Client: The target is a bacterial cold-shock protein: MSGRFLTNSRRTGCVSIEPRGSEREEDRTLKERGLVKWFNAAKGYGFIQRDTGEDVFVHFTAIEMSGYRSLDEGTEVEYMLYQGPKGLLARDVIPAAVAVGD

The starting binder is a nanobody, numbered sequentially along its chain: EVQLVESGGGLVQPGGSLRLSCAASGRTDSINIEAWYRQAPGKGRELVAGIVMGIVIEYADSVKGRFTISRDNAKNTLYLQMNSLRPEDTAVYYCAAGRLSSSEIDLDDESMFSYWGQGTLVTVSS

A model of the two together, with the target as the first chain:
């Protein structure tokens, strides 16, 4: 489900309408879903498992819920994938049910 | 194959400072847990400080506020800044490195670390 109109033009002035699937997400090309493998609330970190099997490190500061800084094992989350110097990292982590919004 | 080489040890008076370095070489691309351990004469090896993923830092209670662990990603080097040194800090200091197991992480568990340096001696004496 998508709306409009983003600049993907090669130069200037050229405006294209993307196929419907991409407009609602804007620049969400790095967004992924995964399952929380474990999270240690006392230490403030844990791992999300990608569908491809890799583990993605999540620090509590990357969790975007107001007031809440922990994740329950087995929760599906949406997050931004980032390649860090020591491995894959998650940013902007939220439970996947919240991402549906409307 | 990873090699770890410590440097920076020496003799220092109480209240002094030293900075230890641990240069890593070889296949370091998947090394993501790192620590300093120390072994005083007649004692077992104990955790001093460690880093998970270059992000989460832990210190032994006996060194909190005096020691700082850090790393330089470009040089692939782990540091331990030791301030306000005491005679009980006298030990051989070891650099340790390992790859994450996604099950559990316990930096006090030496088995977390597959690679160890040969150690550098720190002596704190008046």
């Amino acid at each position: 489900m998508s709306g409009r109109f983003l600049t993907n033009s090669r130069r200037t002035g050229c405006v294209s309408i993307e196929p419907r699937g991409s407009e609602r997400e804007e620049d969400r090309t790095l967004k992924e879903r995964g399952l929380v493998k474990w999270f240690n609330a006392a230490k403030g970190y844990g791992f999300i498992q990608r569908d491809t099997g890799e583990d993605v490190f999540v620090h509590f500061t990357a969790i975007e819920m107001s007031g809440y800084r922990s994740l329950d094992e087995g929760t599906e989350v949406e997050y931004m994938l980032y390649q860090g110097p020591k491995g894959l990292l998650a940013r902007d982590v939220i439970p996947a049910a919240v991402a549906v919004g409307d | 194959e990873v090699q770890l080489v410590e440097s920076g040890g020496g003799l220092v008076q109480p209240g002094g400072s030293l900075r230890l370095s641990c240069a890593a070489s070889g296949r370091t691309d998947s090394i993501n847990i790192e620590a300093w351990y120390r072994q005083a004469p007649g004692k077992g090896r104990e955790l001093v400080a460690g880093i998970v993923m270059g992000i989460v830092i832990e210190y032994a209670d006996s060194v909190k506020g005096r020691f700082t662990i850090s790393r330089d990603n470009a040089k692939n080097t782990l540091y331990l800044q030791m301030n306000s040194l005491r005679p009980e800090d006298t030990a051989v200091y070891y650099c340790a490195a390992g790859r994450l197991s996604s099950s559990e992480i316990d930096l006090d568990d030496e088995s977390m670390f597959s690679y160890w340096g040969q150690g550098t001696l720190v002596t704190v004496s008046s």

Consultant: All structures and binding changes here are computed predictions, not measurements.

Client: If I55D goes into the binder, what happens to binding?

Consultant: Predicted binding decreases. I55, in CDR2, rests against the target's F57, H59 and L89, whereas aspartate only grazes the first two. Although binder V56 picks up target F57, a short, charged side chain seems a poor match for this largely nonpolar patch. The starting design remains the template, the best so far, on which the next variant is built.

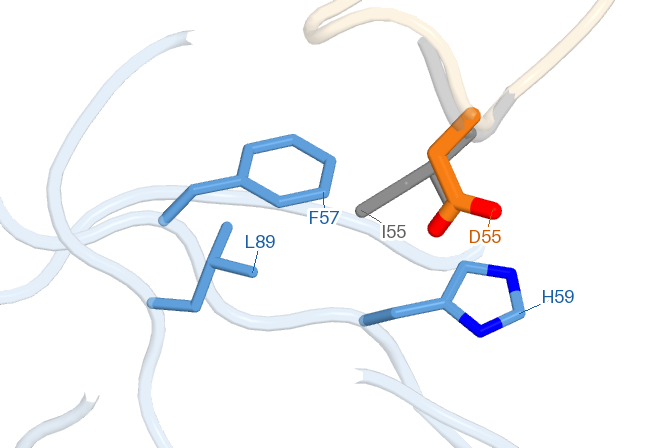
I55D beside target F57, H59 and L89, with the old side chain gray, the new one orange and target residues blue. These views use one predicted model apiece and draw its polar contacts as dashes; the discussion ignores those that don't recur across predictions.

Client: Suppose S103T were present. Would this be a poorer binder?

Consultant: No, it is predicted to be about as good. Serine and threonine at this CDR3 position both just brush target W38, so the extra methyl group appears to add little. The template stays.

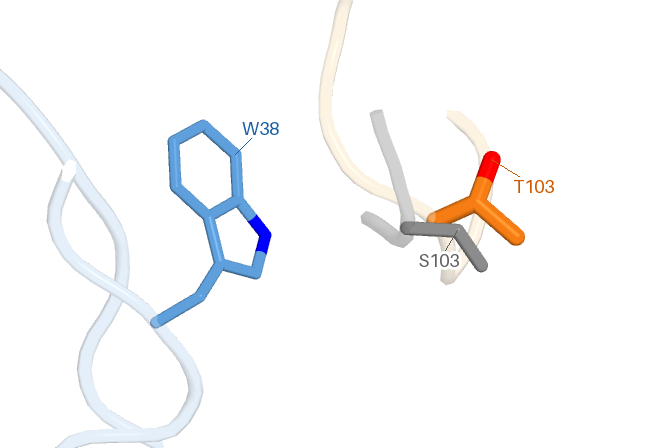
S103T beside target W38.

Client: Identify the impact of G54D on binding strength.

Consultant: Computed binding strength increases. The CDR2 glycine lies at the edge of target K86, and aspartate lightly touches both P85 and K86. A negative charge near that lysine may help, although no salt bridge appears. In CDR3, L100 and S103 also settle against target W38, and S103 gains a backbone hydrogen bond with target N40. G54D joins the template.

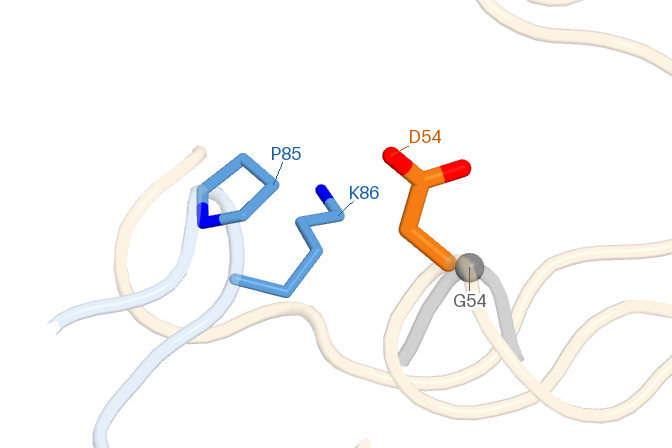
G54D beside target P85 and K86.

Client: What consequence does M53I have?

Consultant: Modelled binding becomes much weaker. M53 in CDR2 reaches the target's F47, F57, K86 and G87, while isoleucine keeps only F57 and K86. Other contacts go too, including binder V52 with target Y45. Methionine's long, flexible chain probably fits where a shorter, branched one cannot. M53 stays.

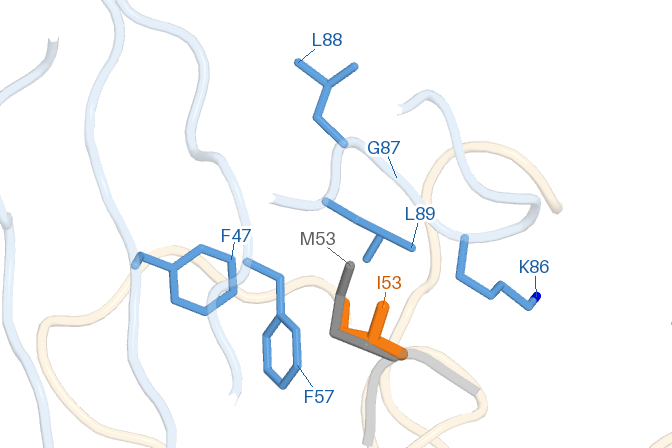
M53I among target F47, F57, K86 and G87.

Client: Is the I33A+S101D+S103G variant a stronger binder than the template?

Consultant: No, it is predicted to be weaker. Position 33 in CDR1 has no lasting target contact either way. In CDR3, D101 gains a backbone hydrogen bond with target K37, and G103 makes one with W38, replacing serine's packing there and its bond with N40. Binder I31 also loses its bond to target K86. No single mutation can be blamed, and none is kept.

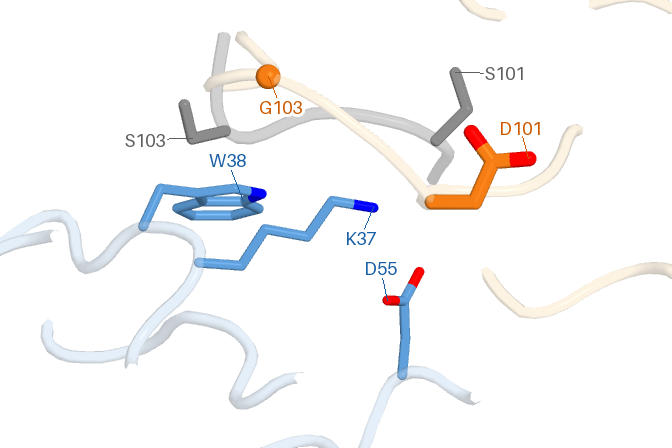
S103G and S101D near target K37, W38 and D55, with the old binder laid onto the new pose.

Client: Is V56W harmful or helpful to the complex?

Consultant: Very harmful, by prediction. V56 in CDR2 sits against target Y45. With tryptophan, the binder cannot be placed reliably, so there are no new contacts to interpret. The large ring may simply not fit. The template keeps valine.

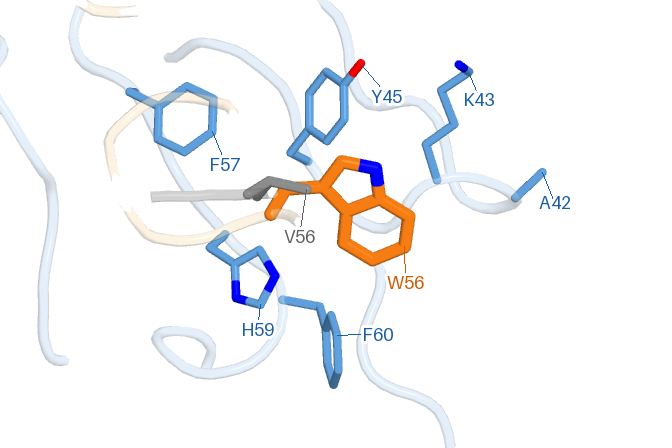
V56W near target K43, Y45, F57 and H59.

Client: With I31A+E34Q+E58A, what happens to binding?

Consultant: Predicted binding drops sharply. In CDR1, A31 keeps the backbone hydrogen bond with target K86, but Q34 loses glutamate's salt bridge to that lysine. In CDR2, A58 loses the salt bridge to target K43, and the whole binder shifts. Removing two charge pairs is a plausible cause, though the mutations are not separated. The template is unchanged.

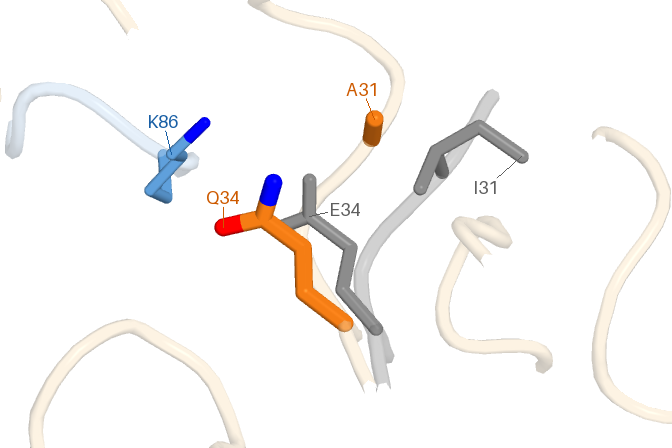
I31A and E34Q beside target K86.

Client: Suppose I31Q were present. Would the binder be poorer?

Consultant: No, it is expected to be better. Glutamine keeps the same backbone hydrogen bond with target K86, and binder T28 gains another with that residue. The polar side chain may favor a useful CDR1 shape, since it shows no new contact of its own. I31Q enters the template alongside G54D.

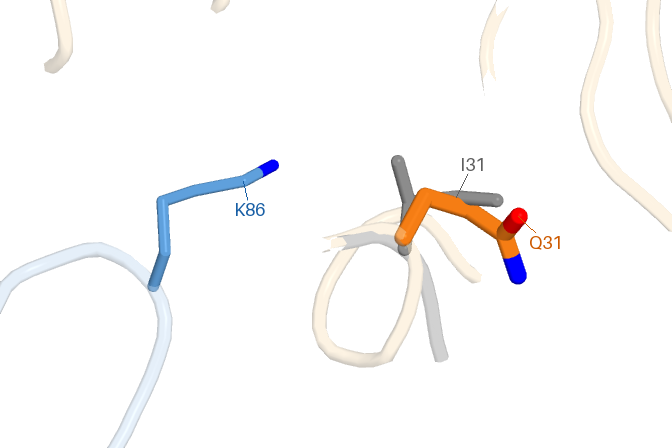
I31Q beside target K86.

Client: What is the impact of V52I on binding strength?

Consultant: Computed strength decreases. The larger CDR2 residue keeps target Y45 and adds F57, and binder N32 and M53 gain contacts too. However, CDR3's L100 and S103 come away from target W38, and the bond with target N40 goes. The gains in one place may be outweighed by poorer seating in another. V52 stays.

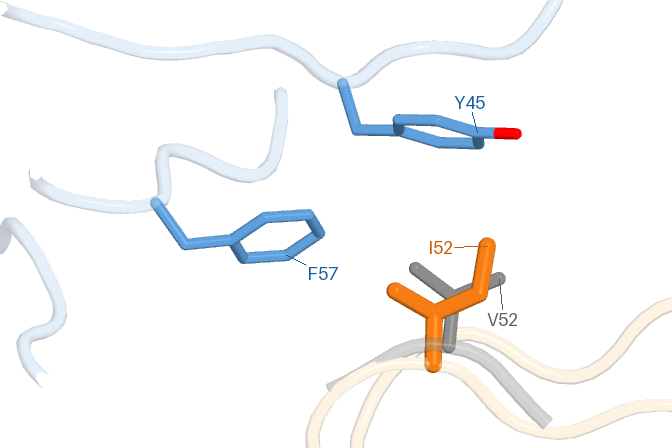
V52I beside target Y45 and F57.

Client: What does S102G do to binding?

Consultant: Binding is predicted to weaken. Serine only skims target W38, while glycine forms a backbone hydrogen bond with it, and binder E104 moves against it too. In exchange, binder L100 and S103 lose their packing on W38, and S103 its bond with target N40. Glycine seems to let CDR3 rearrange at a net cost on this template, which stays as it is.

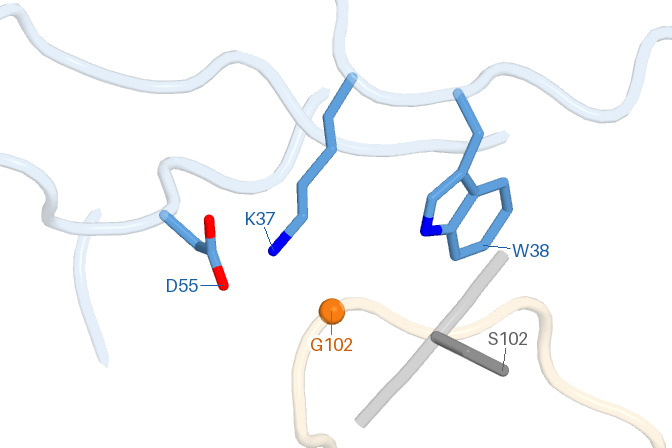
S102G near target K37, W38 and D55, with the old binder laid onto the new pose.

Client: Is S101D alone stronger than the template?

Consultant: No, the two are equivalent in the prediction. Neither serine nor aspartate holds a contact with the target here, which probably explains the tolerance. The mutation is not carried forward.

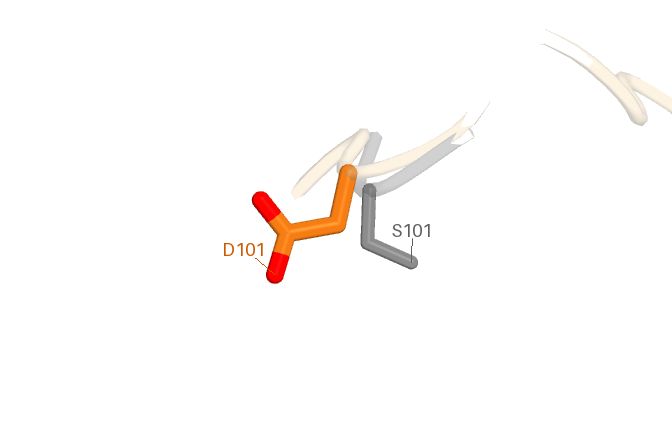
S101D, with no target residue close enough to draw.

Client: Is M53Q+V56E+I105L harmful or helpful?

Consultant: It is computed to be very harmful. Q53 keeps target F57 and K86, trades G87 for L89, and hydrogen bonds to the K86 backbone. E56 keeps target Y45 and bonds to H59. In CDR3, I105 lies against target W38, N40, K43 and Y45, but leucine merely grazes the last two. The new bonds may not repay the lost packing and the burial of polar groups, though each mutation's share is unknown. None is kept.

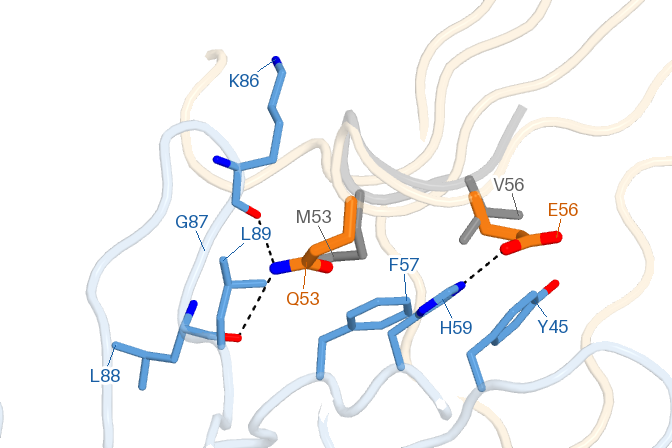
M53Q and V56E among target Y45, F57, H59, K86 and L89.

Client: If Q31I+S102G+E104R is introduced, what happens to binding?

Consultant: Predicted binding increases. E104 in CDR3 has no stable target contact, whereas arginine lies against target W38 and forms a salt bridge with E73. Its flat, positive tip suits both an aromatic ring and a carboxylate. G102 gains a backbone hydrogen bond with W38, and position 31 keeps its own with target K86. The binder shifts, bringing its N32 and D54 against K86, while its T28, V52 and N73 lose contacts.

Q31I undoes an earlier gain and S102G is unfavorable alone, but E104R is not isolated, so the credit belongs to the combination. All three enter the template.

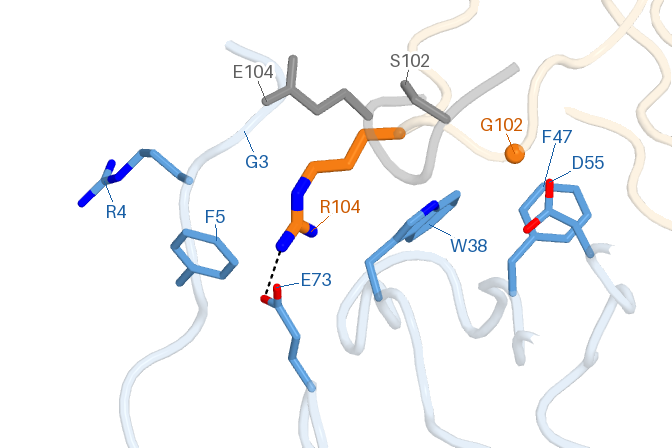
E104R and S102G near target W38, F47, D55 and E73, with the old binder laid onto the new pose.

Client: Suppose S103G were added. Would that make a poorer binder?

Consultant: No, it is modelled as about equally good. Position 103 now meets target W38 through a backbone hydrogen bond, which glycine also makes, so the serine side chain looks dispensable. The template retains S103.

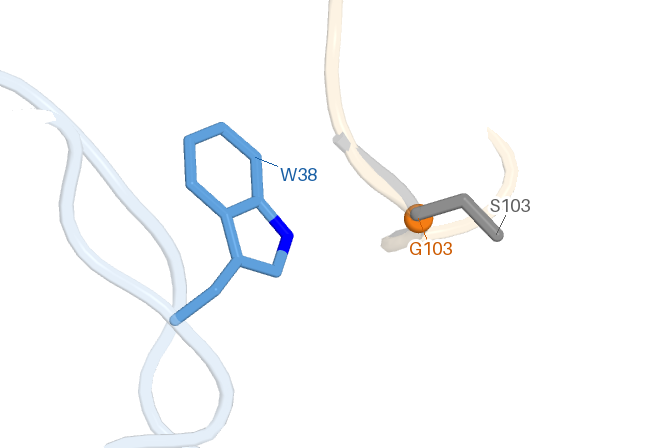
S103G beside target W38.

Client: Identify the effect of I31T on binding strength.

Consultant: Predicted strength decreases. Threonine keeps the backbone bond with target K86 and adds a second hydrogen bond to it, while binder T28, V52 and N73 regain their contacts. But binder N32 and D54 lose their hold on K86, which may matter more. I31 stays.

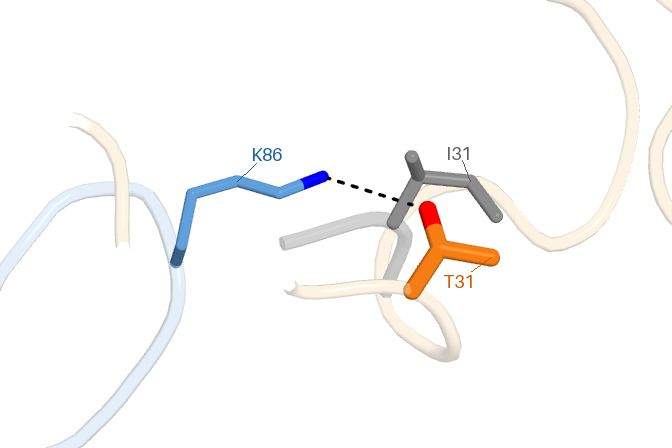
I31T beside target K86.

Client: What consequence does S103W have?

Consultant: Computed binding becomes far weaker. The backbone bond with target W38 survives, but neighboring binder R104 loses both its packing on W38 and its salt bridge with target E73. The bulky ring probably displaces the arginine. The template is unchanged.

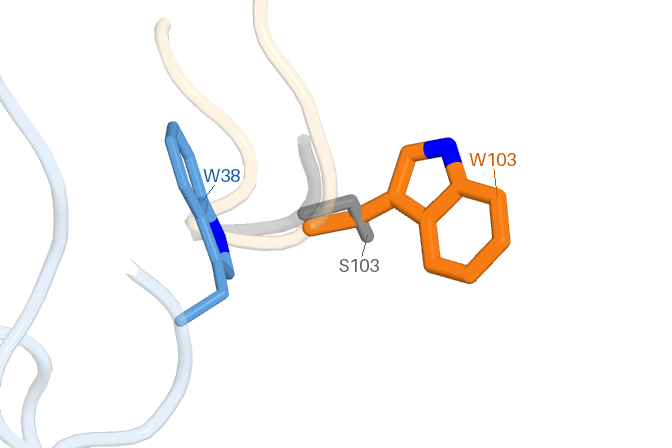
S103W beside target W38.

Client: Is the D54E variant stronger than the template?

Consultant: No, it is predicted to be equivalent. Both acidic side chains rest against target K86, so the extra length seems unimportant. D54 stays.

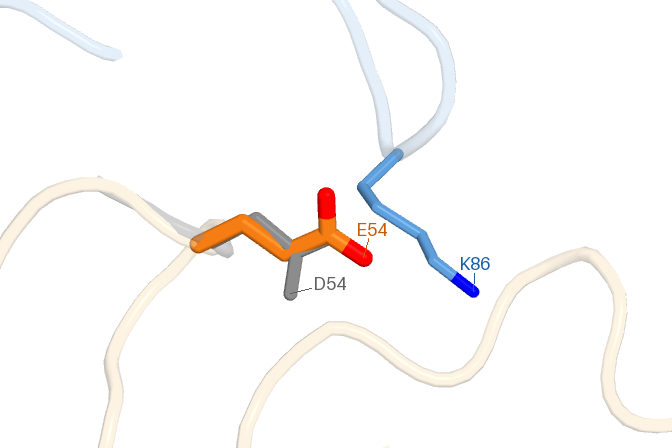
D54E beside target K86.

Client: Which variant ranks best overall?

Consultant: The one carrying G54D+S102G+E104R relative to the start. It is predicted to bind far better than the starting design, with a confidently modelled interface.

Its sequence is: EVQLVESGGGLVQPGGSLRLSCAASGRTDSINIEAWYRQAPGKGRELVAGIVMDIVIEYADSVKGRFTISRDNAKNTLYLQMNSLRPEDTAVYYCAAGRLSGSRIDLDDESMFSYWGQGTLVTVSS

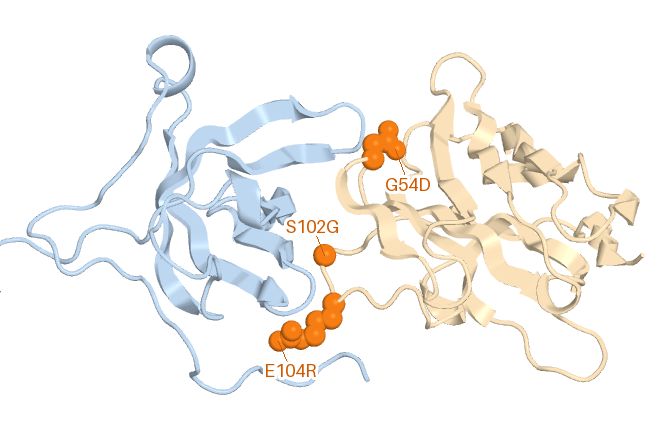
The final complex, with the target pale blue, the binder pale orange and side chains that differ from the start as orange spheres.

Client: What does this target want from a binder?

Consultant: The predictions favor closely fitted nonpolar side chains over the target's aromatic strands. In CDR2, that means V52 and flexible M53 on target F57, I55 on F57, H59 and L89, and compact V56 on Y45. In CDR3, L100 covers target F47, and I105 covers W38 and Y45.

Around that core, they favor complementary charges: an acidic residue at binder position 54 near target K86, the binder's E34 and E58 retained, the latter paired with target K43, and R104 reaching target W38 and E73, in combination with G102. Backbone hydrogen bonds tie binder position 31 to target K86, and small residues at 102 and 103 to target W38.

They disfavor tryptophan at binder positions 56 and 103, aspartate at 55, isoleucine at 52 or 53, and threonine at 31. An added contact is not enough by itself, since several variants gain one while losing others and are predicted to bind more weakly.